The surface this binder covers on glucose 1-dehydrogenase, an enzyme from Actinomycetota, is built from short stretches of helix and the loops around them. It mixes exposed hydrophobic side chains with polar and charged groups. The binder is a helical minibinder of 63 residues.

Target sequence: MQRFHDKVAIVTGAGSGIGRATARRLAAEGAAVTIADIDEVGAGATVELIRTDGGTARVQAADVAQPDAVERMVTDTLSAYGGLDLLHNNAAAIKLNLTDQDVVTMPLDTWHTAMRVNLDGVMLGCRFAIPAMIERGGGAIVNTASVAATYGSRSLAAYGTSKAGVIALTRYVATAYADRNIRVNAIAPGVVVDRDLQESLGGPLGDTLASISAGHLVGRPGYPEEIATAVAYLLSDDAAFVTGQTFTIDGGYTAHR

Starting design: MSKFEEAVKKVSAQSLISFLIPLYPFFVDNGDPKAEALKEEVEKVIEAKDNGEELDVSKIEEF

A model of the two together, with the target as the first chain:
Amino acid sequence: MQRFHDKVAIVTGAGSGIGRATARRLAAEGAAVTIADIDEVGAGATVELIRTDGGTARVQAADVAQPDAVERMVTDTLSAYGGLDLLHNNAAAIKLNLTDQDVVTMPLDTWHTAMRVNLDGVMLGCRFAIPAMIERGGGAIVNTASVAATYGSRSLAAYGTSKAGVIALTRYVATAYADRNIRVNAIAPGVVVDRDLQESLGGPLGDTLASISAGHLVGRPGYPEEIATAVAYLLSDDAAFVTGQTFTIDGGYTAHR
Amino acid sequence: MSKFEEAVKKVSAQSLISFLIPLYPFFVDNGDPKAEALKEEVEKVIEAKDNGEELDVSKIEEF
């Protein structure tokens, strides 16, 4: 399958997890992919996986909270691959979830950093990628939100709010650039766990995973590859009539009480 | 070596950490009294990764 033959993609947060799986899927279908991550080692590992599979990829060390780093990510991609067609804004500051609480108890720095990485990072990705996509005659963008944007909990106020901002931003960018042949959609993943980790759990931690799994209509968390399939669809010409939308990909977790 | 410890060696350190971090808010949301103990053990794993040390997940398996 070669849906992305001659296409150039950037994936942020691509050194692991969903971003790695997405980058591998796009490269497997013919794209040249910039692997952007603050973790240069993780990005390098993703590049090696892609090259071993016969694909084309390069490492981009980048902190998406830094405007000049995001600008360089785009200009370096243009220099390496001659254009930009596809963007997956996937980077997030997930370590902050350990200090992310309710609005009374959370450190203010946790709130501000979550907004800078999870929300501004998406805005900056769009800001610098879109002019390049216009020069190519169009493009497609997928932004990673979260199911946490769609309900509340006792903690994660910064994370959930930042991801709700991503959903709103998706609608505004899609509206502003539809007449330039740019589609923009979001995904709202549920719980996603690497297959090897999911299959390895027993004892108390296995009971914890079973409790998490029971909330899913499909009976388990998702695998990164299952999210990557949806991202690849949304980035492809198969999704030509799809823009401004958010797609919940959560094994049914939020579809029931 | 447990199956979890074997799987941890197959995945990237960042993928492991991405799995561990959401366990804390899950415990908090359920009102589980072990939430803070879990957070402490997850923070130790993150610190070991940041220091280039071998990752010890044996205590995590108890949650």

All structures and binding outcomes here are computer predictions, not measurements. Each mutant is compared with the working design, the best so far, and swaps always refer to the binder.

At the outset, binder Phe4 and Phe19 rest against the target's Leu197 and Leu201, while binder Ile21, Tyr24, Lys39 and Val42 gather around target Leu98.

We begin with Q14Y/P25S. Both positions are in the second helix, where Gln14 touches target Ser16 and Pro25 touches target Leu156. Once these swaps are made, the binder is predicted to grip about as tightly as the starting design, which stays in place. Tyr14 reaches target Ile94 as well as Ser16, while Ser25 only grazes Leu156. A gain and a loss may cancel.

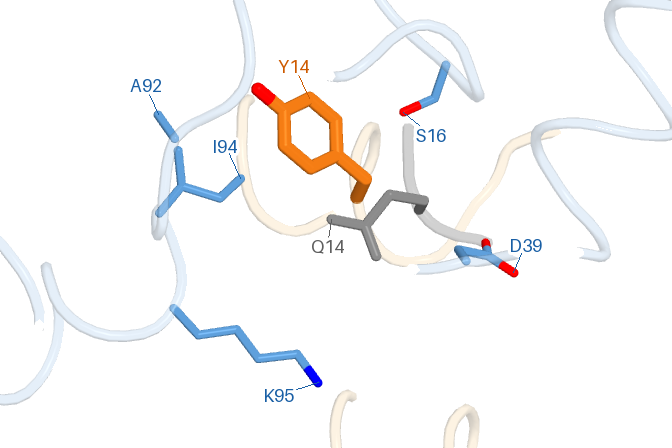
Q14Y near target Ser16 and Ile94, with the old side chain gray, the new one orange and target residues blue. Only one of the repeated predictions is pictured each time, with dashes for its possible hydrogen bonds; the discussion ignores those that don't recur across predictions.

Q14Y/N30P pairs the same change opposite target Ser16 with a swap of Asn30, which ends the second helix and has no steady target contact. In the predictions, the pair appears to compromise binding severely. No reliable bound arrangement emerges. Tyr14 is tolerated in the previous mutant, so a backbone strained by proline is a plausible cause, though untested alone.

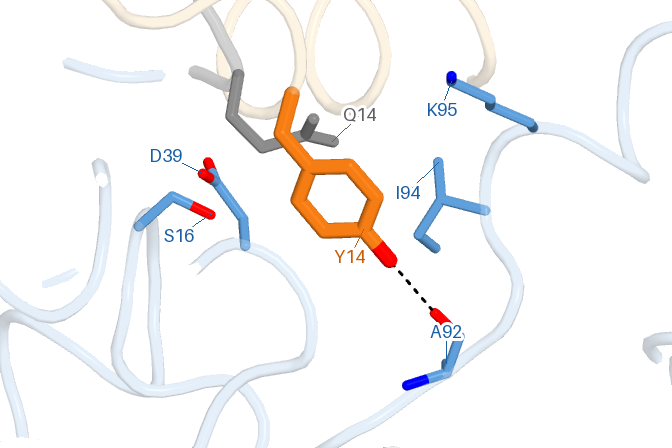
Q14Y beside target Ser16, Ile94 and Lys95.

In F27Y/K39Q/F63M, Phe27 lies against target Thr208, Lys39 in the third helix hydrogen-bonds to the backbone of target Leu98, and the backbone of terminal Phe63 bonds to Thr208. This mutant is expected to be less able to bind. Tyr27 adds a hydrogen bond to Thr208, but the bonds from positions 39 and 63 disappear, which may outweigh it.

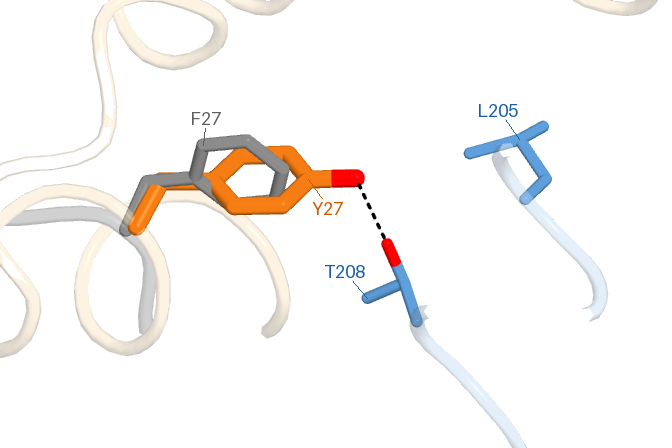
F27Y with target Leu205 and Thr208.

K3Q/I46V alters Lys3, in the first helix against target Ser200, and Ile46, in the third against target Lys95. The modeled complex suggests that binding does not change, and the swaps are not kept. Both contacts persist, so they seem to need neither lysine's charge nor isoleucine's extra carbon.

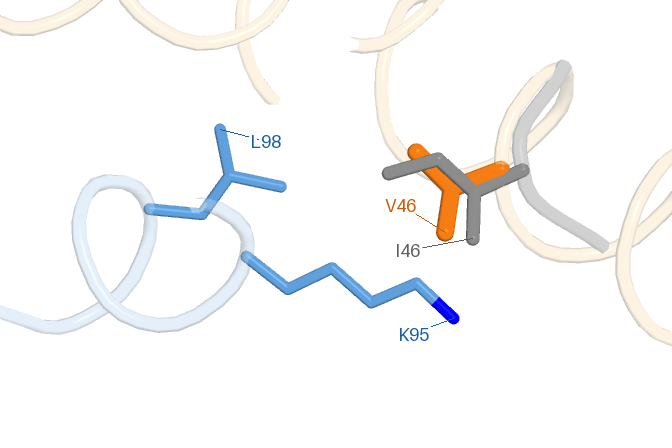
I46V beside target Lys95 and Leu98.

S15D/L16V/F26H falls within the second helix. Ser15 brushes target Ser16, Gly17 and Leu197, binder Leu16 brushes Leu197, and Phe26 lies on target Thr208, Ser211 and Ile212. With these swaps adopted, the binder is predicted to bind more tightly, and this becomes the working design. Asp15 hydrogen-bonds to the Gly17 backbone, Val16 remains peripheral, and His26 keeps the Ile212 contact. A carboxylate suits an exposed backbone NH and may repay the repulsion from nearby target Asp194, but the swaps cannot be credited separately.

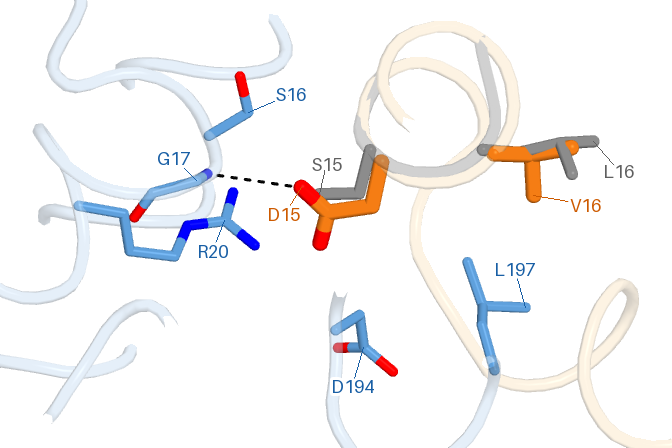
S15D and L16V near target Gly17, Asp194 and Leu197.

V11A/Q14M/G31P changes loop residue Val11, which leans on target Leu197, along with Gln14 at target Ser16 and Gly31, a loop residue without steady contact. Once these swaps are made, the computed grip is far looser. Met14 keeps its contact, but Ala11 hardly reaches Leu197 and Pro31 finds no partner. Lost hydrophobic cover or a stiffened loop could be responsible.

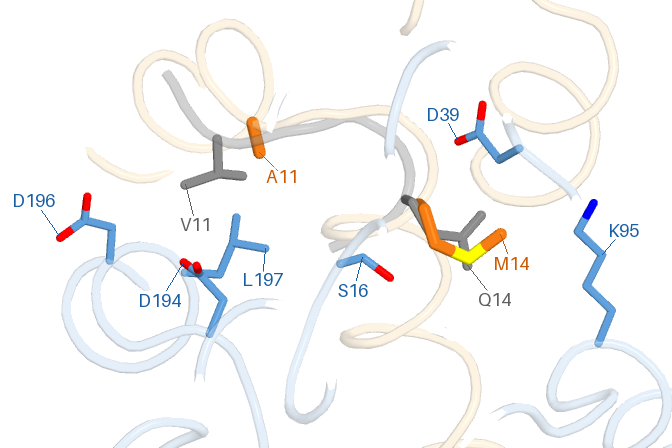
Q14M and V11A with target Ser16, Asp194 and Leu197.

In F19N/Y24R/E61D, the second helix's Phe19 sits against target Val193 and Leu201, Tyr24 meets target Leu98, and Glu61 in the tail skims target Pro204 and Leu205. According to the model, the set appears to weaken binding greatly. The binder finds no dependable placement. Setting polar and charged groups against two hydrophobic patches probably costs hydration without offering a partner in return.

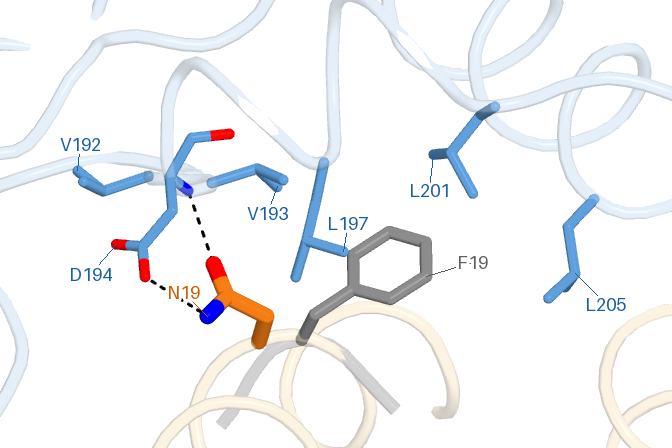
F19N among target Val193, Leu197 and Leu201.

S12Q/D15E/D29N involves loop residue Ser12, just within reach of target Arg20, and two aspartates that bond to target backbone, Asp15 at Gly17 and Asp29 at Arg154. The mutant is predicted to be much less able to bind. Gln12 and Glu15 both touch target Ser16, but both backbone hydrogen bonds are gone. Glu15 also remains near target Asp194, so it may pay for repulsion without the compensating bond.

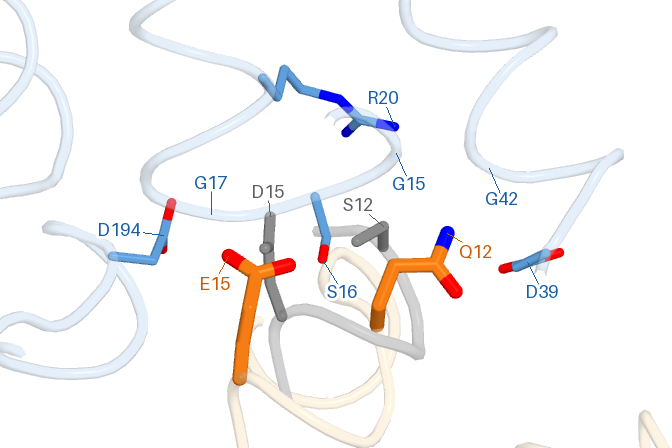
D15E and S12Q near target Ser16, Gly17, Arg20 and Asp194.

F4L/S12L/K39V replaces Phe4, which in the first helix spans target Leu197, Ser200, Leu201 and Leu205, together with Ser12 near target Arg20 and Lys39 at target Leu98. The modeled complex suggests looser binding. Leu12 gains contact with target Arg20 and Ala45, but Leu4 holds only Leu201, and Val39 cannot hydrogen-bond through its side chain. The shorter residues at 4 and 39 probably lose too much reach.

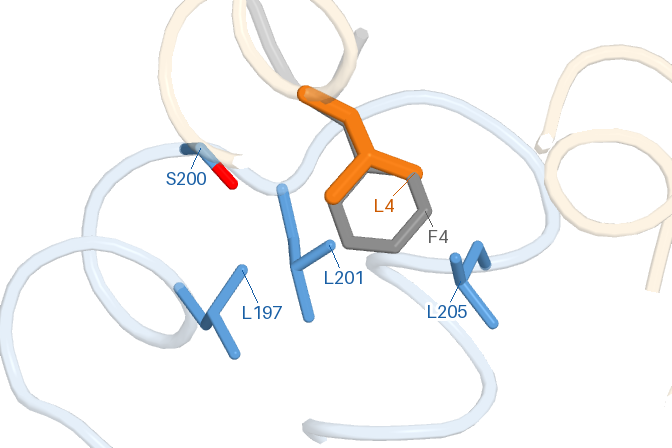
F4L facing target Leu197, Ser200, Leu201 and Leu205.

In K39I/D50Q/F63H, Lys39 bonds to target Leu98, Asp50 in the third helix forms a salt bridge with target Lys95, and the Phe63 backbone bonds to target Thr208. With these swaps adopted, the binder is expected to bind far more loosely. The model settles on no clear complex. Isoleucine cannot replace lysine's bond and glutamine has no charge, so weakened anchoring of the third helix is a reasonable guess.

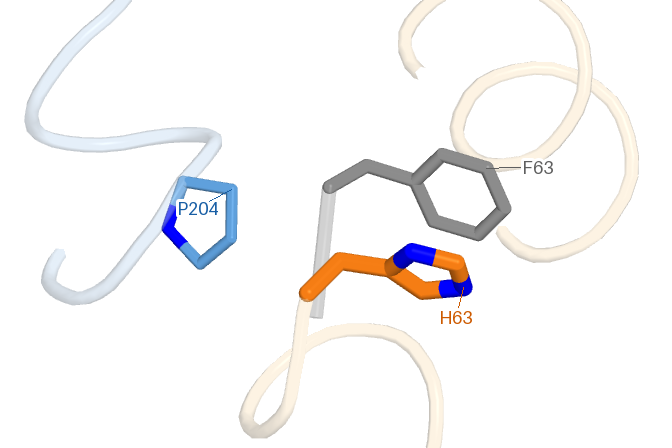
F63H near target Pro204.

V8T/F19V changes Val8, in the first helix at the fringe of target Leu197, and Phe19, against target Val193 and Leu201. Once the swaps are made, the predicted grip is looser. Thr8 stays marginal, while Val19 touches Val193 and Leu197 but not Leu201. Valine may be too small here, and both new residues are β-branched, which helices tend to disfavor.

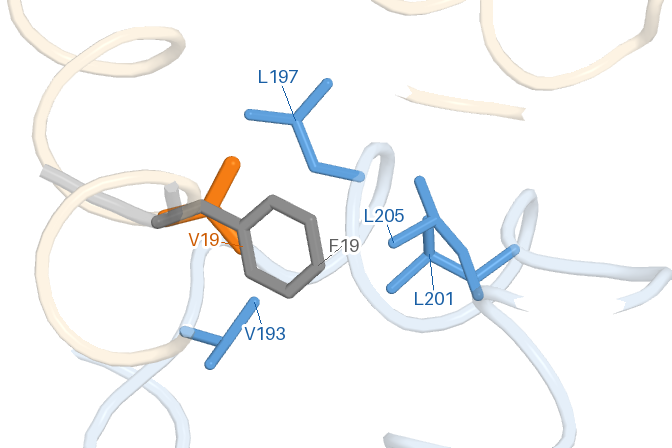
F19V with target Val193, Leu197 and Leu201.

F4M/L23A/D50F takes in Phe4 on the target's Leu197 and Leu201 patch, Leu23 in the second helix lightly meeting target Leu205, Thr208 and Ile212, and Asp50 paired with target Lys95. In the calculations, the combination appears to compromise binding badly. No trustworthy pose results. A ring, hydrophobic bulk and a salt bridge go together, and any of them could matter.

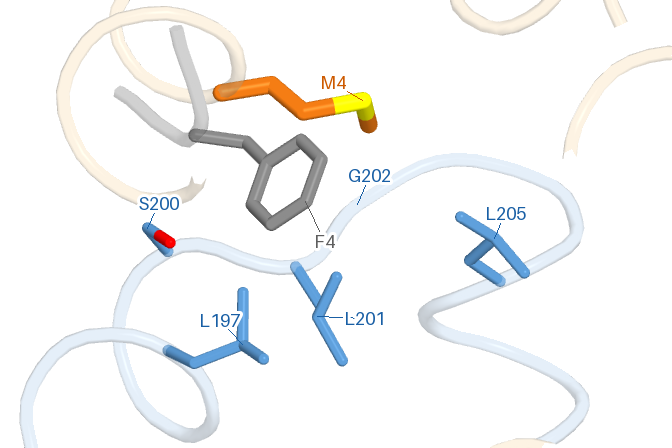
F4M near target Leu197, Leu201 and Leu205.

In S12A/P22Q/L38F, Ser12 grazes target Arg20, while Pro22 in the second helix and Leu38 in the third have no steady target contact. This mutant is predicted to be better able to bind, and it becomes the working design. Ala12 stays marginal, Gln22 hydrogen-bonds to the backbone of target Val192, and Phe38 reaches target Leu205. Either new contact could help, as could relieving the helix of a proline.

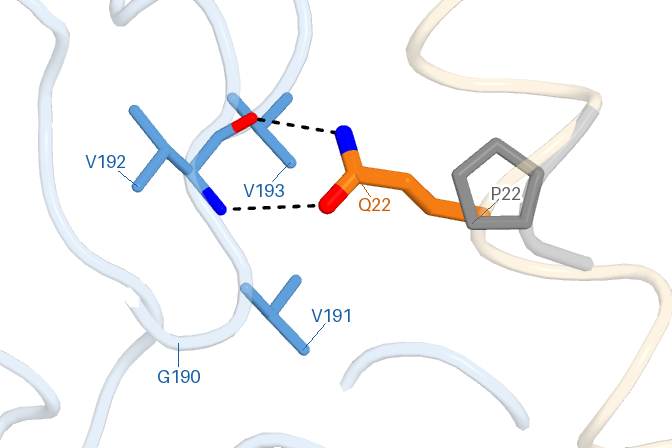
P22Q beside the target loop from Gly190 to Val193.

Q22I/Y24W changes Gln22, bonded to target Val192, and Tyr24, against target Leu98. The modeled complex suggests that the pair loosens binding. Trp24 still meets Leu98, but Ile22 only skims the loop and loses the hydrogen bond. Although rich in valine, this loop seems to prefer a polar partner for its backbone.

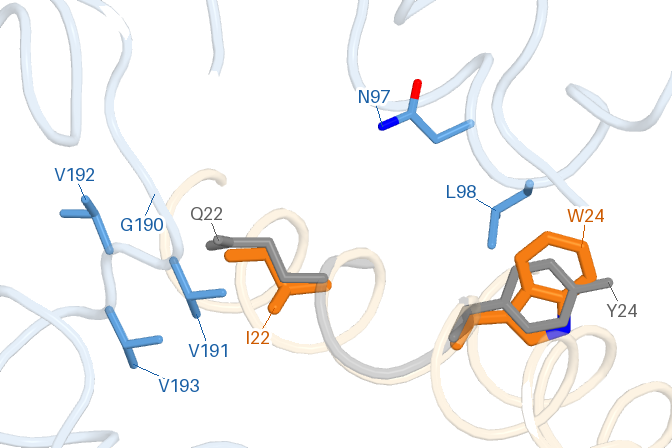
Q22I and Y24W with target Val192 and Leu98.

In H26Y/K49R, His26 rests on target Thr208 and Ile212, and Lys49 in the third helix forms a salt bridge with target Asp39, close to the like charge of target Lys95. With these swaps, the binder is expected to bind as before, so the working design stands. Tyr26 trades Thr208 for target Val191, and Arg49 keeps both charge interactions, which may explain the tie.

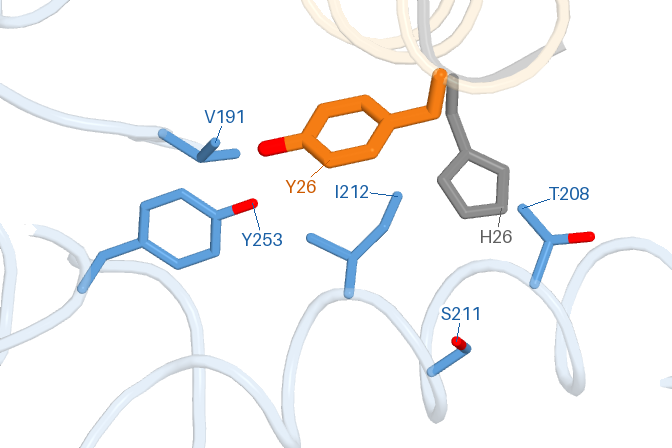
H26Y near target Val191, Thr208 and Ile212.

F19L/E61M replaces Phe19, now touching target Val193, Leu197, Leu201 and Leu209, and Glu61, which skims target Pro204 and Leu205. Once these swaps are made, the computed grip is tighter, and the mutant is carried forward. Leu19 retains only Val193 and Leu197, Met61 stays peripheral, and binder Phe63 comes to rest on Leu205. The contacts do not clearly explain the gain, though leucine is hydrophobic, longer than valine and well suited to a helix.

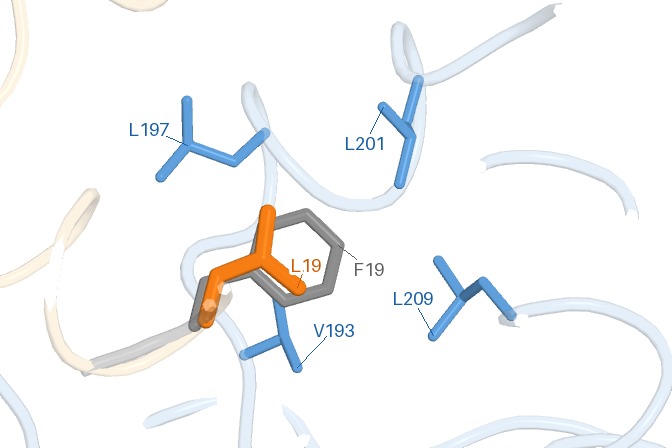
F19L among target Val193, Leu197, Leu201 and Leu209.

D15H/V28H/G31E alters Asp15, bonded to target Gly17 beside Asp194, along with Val28 in the second helix and Gly31 in the following loop, both of which brush target Arg154. By prediction, the set appears to compromise binding. Yet His15 keeps the Gly17 bond and adds one to Asp194, Glu31 forms a salt bridge with Arg154, and His28 remains marginal. Binder Val11 loses Asp194, but the contacts hardly account for the result. The loop may need glycine's flexibility.

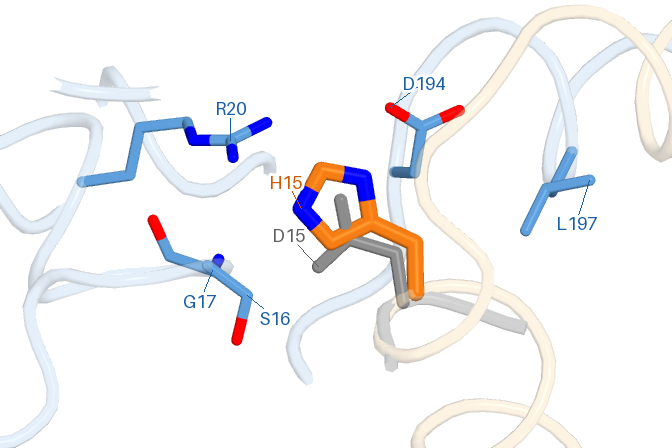
D15H with target Ser16, Gly17 and Asp194.

The best design overall carries S12A/S15D/L16V/F19L/P22Q/F26H/L38F/E61M. It is predicted to bind far better than the starting design, with a confidently modeled interface.

Final design: MSKFEEAVKKVAAQDVISLLIQLYPHFVDNGDPKAEAFKEEVEKVIEAKDNGEELDVSKIMEF

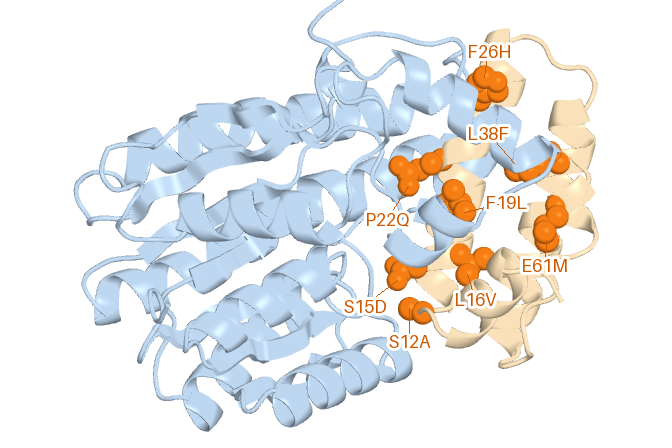
The final complex, with the target pale blue, the binder pale orange and the changed side chains as orange spheres.

What does this target want? Since the swaps come in groups, single-position preferences are inferences. The predictions favor hydrophobic cover of target Val193, Leu197 and Leu201 by binder Phe4, Val11 and Leu19, and of target Leu205 by binder Leu23, Phe27, Phe38 and Phe63. Target Leu98 is enclosed by binder Ile21, Tyr24, Lys39 and Val42.

Around these patches, the predictions favor side chains that bond to target backbone: Asp15 to Gly17, Gln22 to Val192 and Lys39 to Leu98. Binder position 49 suits either lysine or arginine opposite target Asp39, and positions 3, 26 and 46 allow some latitude.

The predictions argue against replacing Phe4 or Lys39, putting a small or polar residue at 19, neutralizing Asp29 or Asp50, and placing proline at 30 or 31. They also caution that an added hydrogen bond or salt bridge does not by itself make a better design.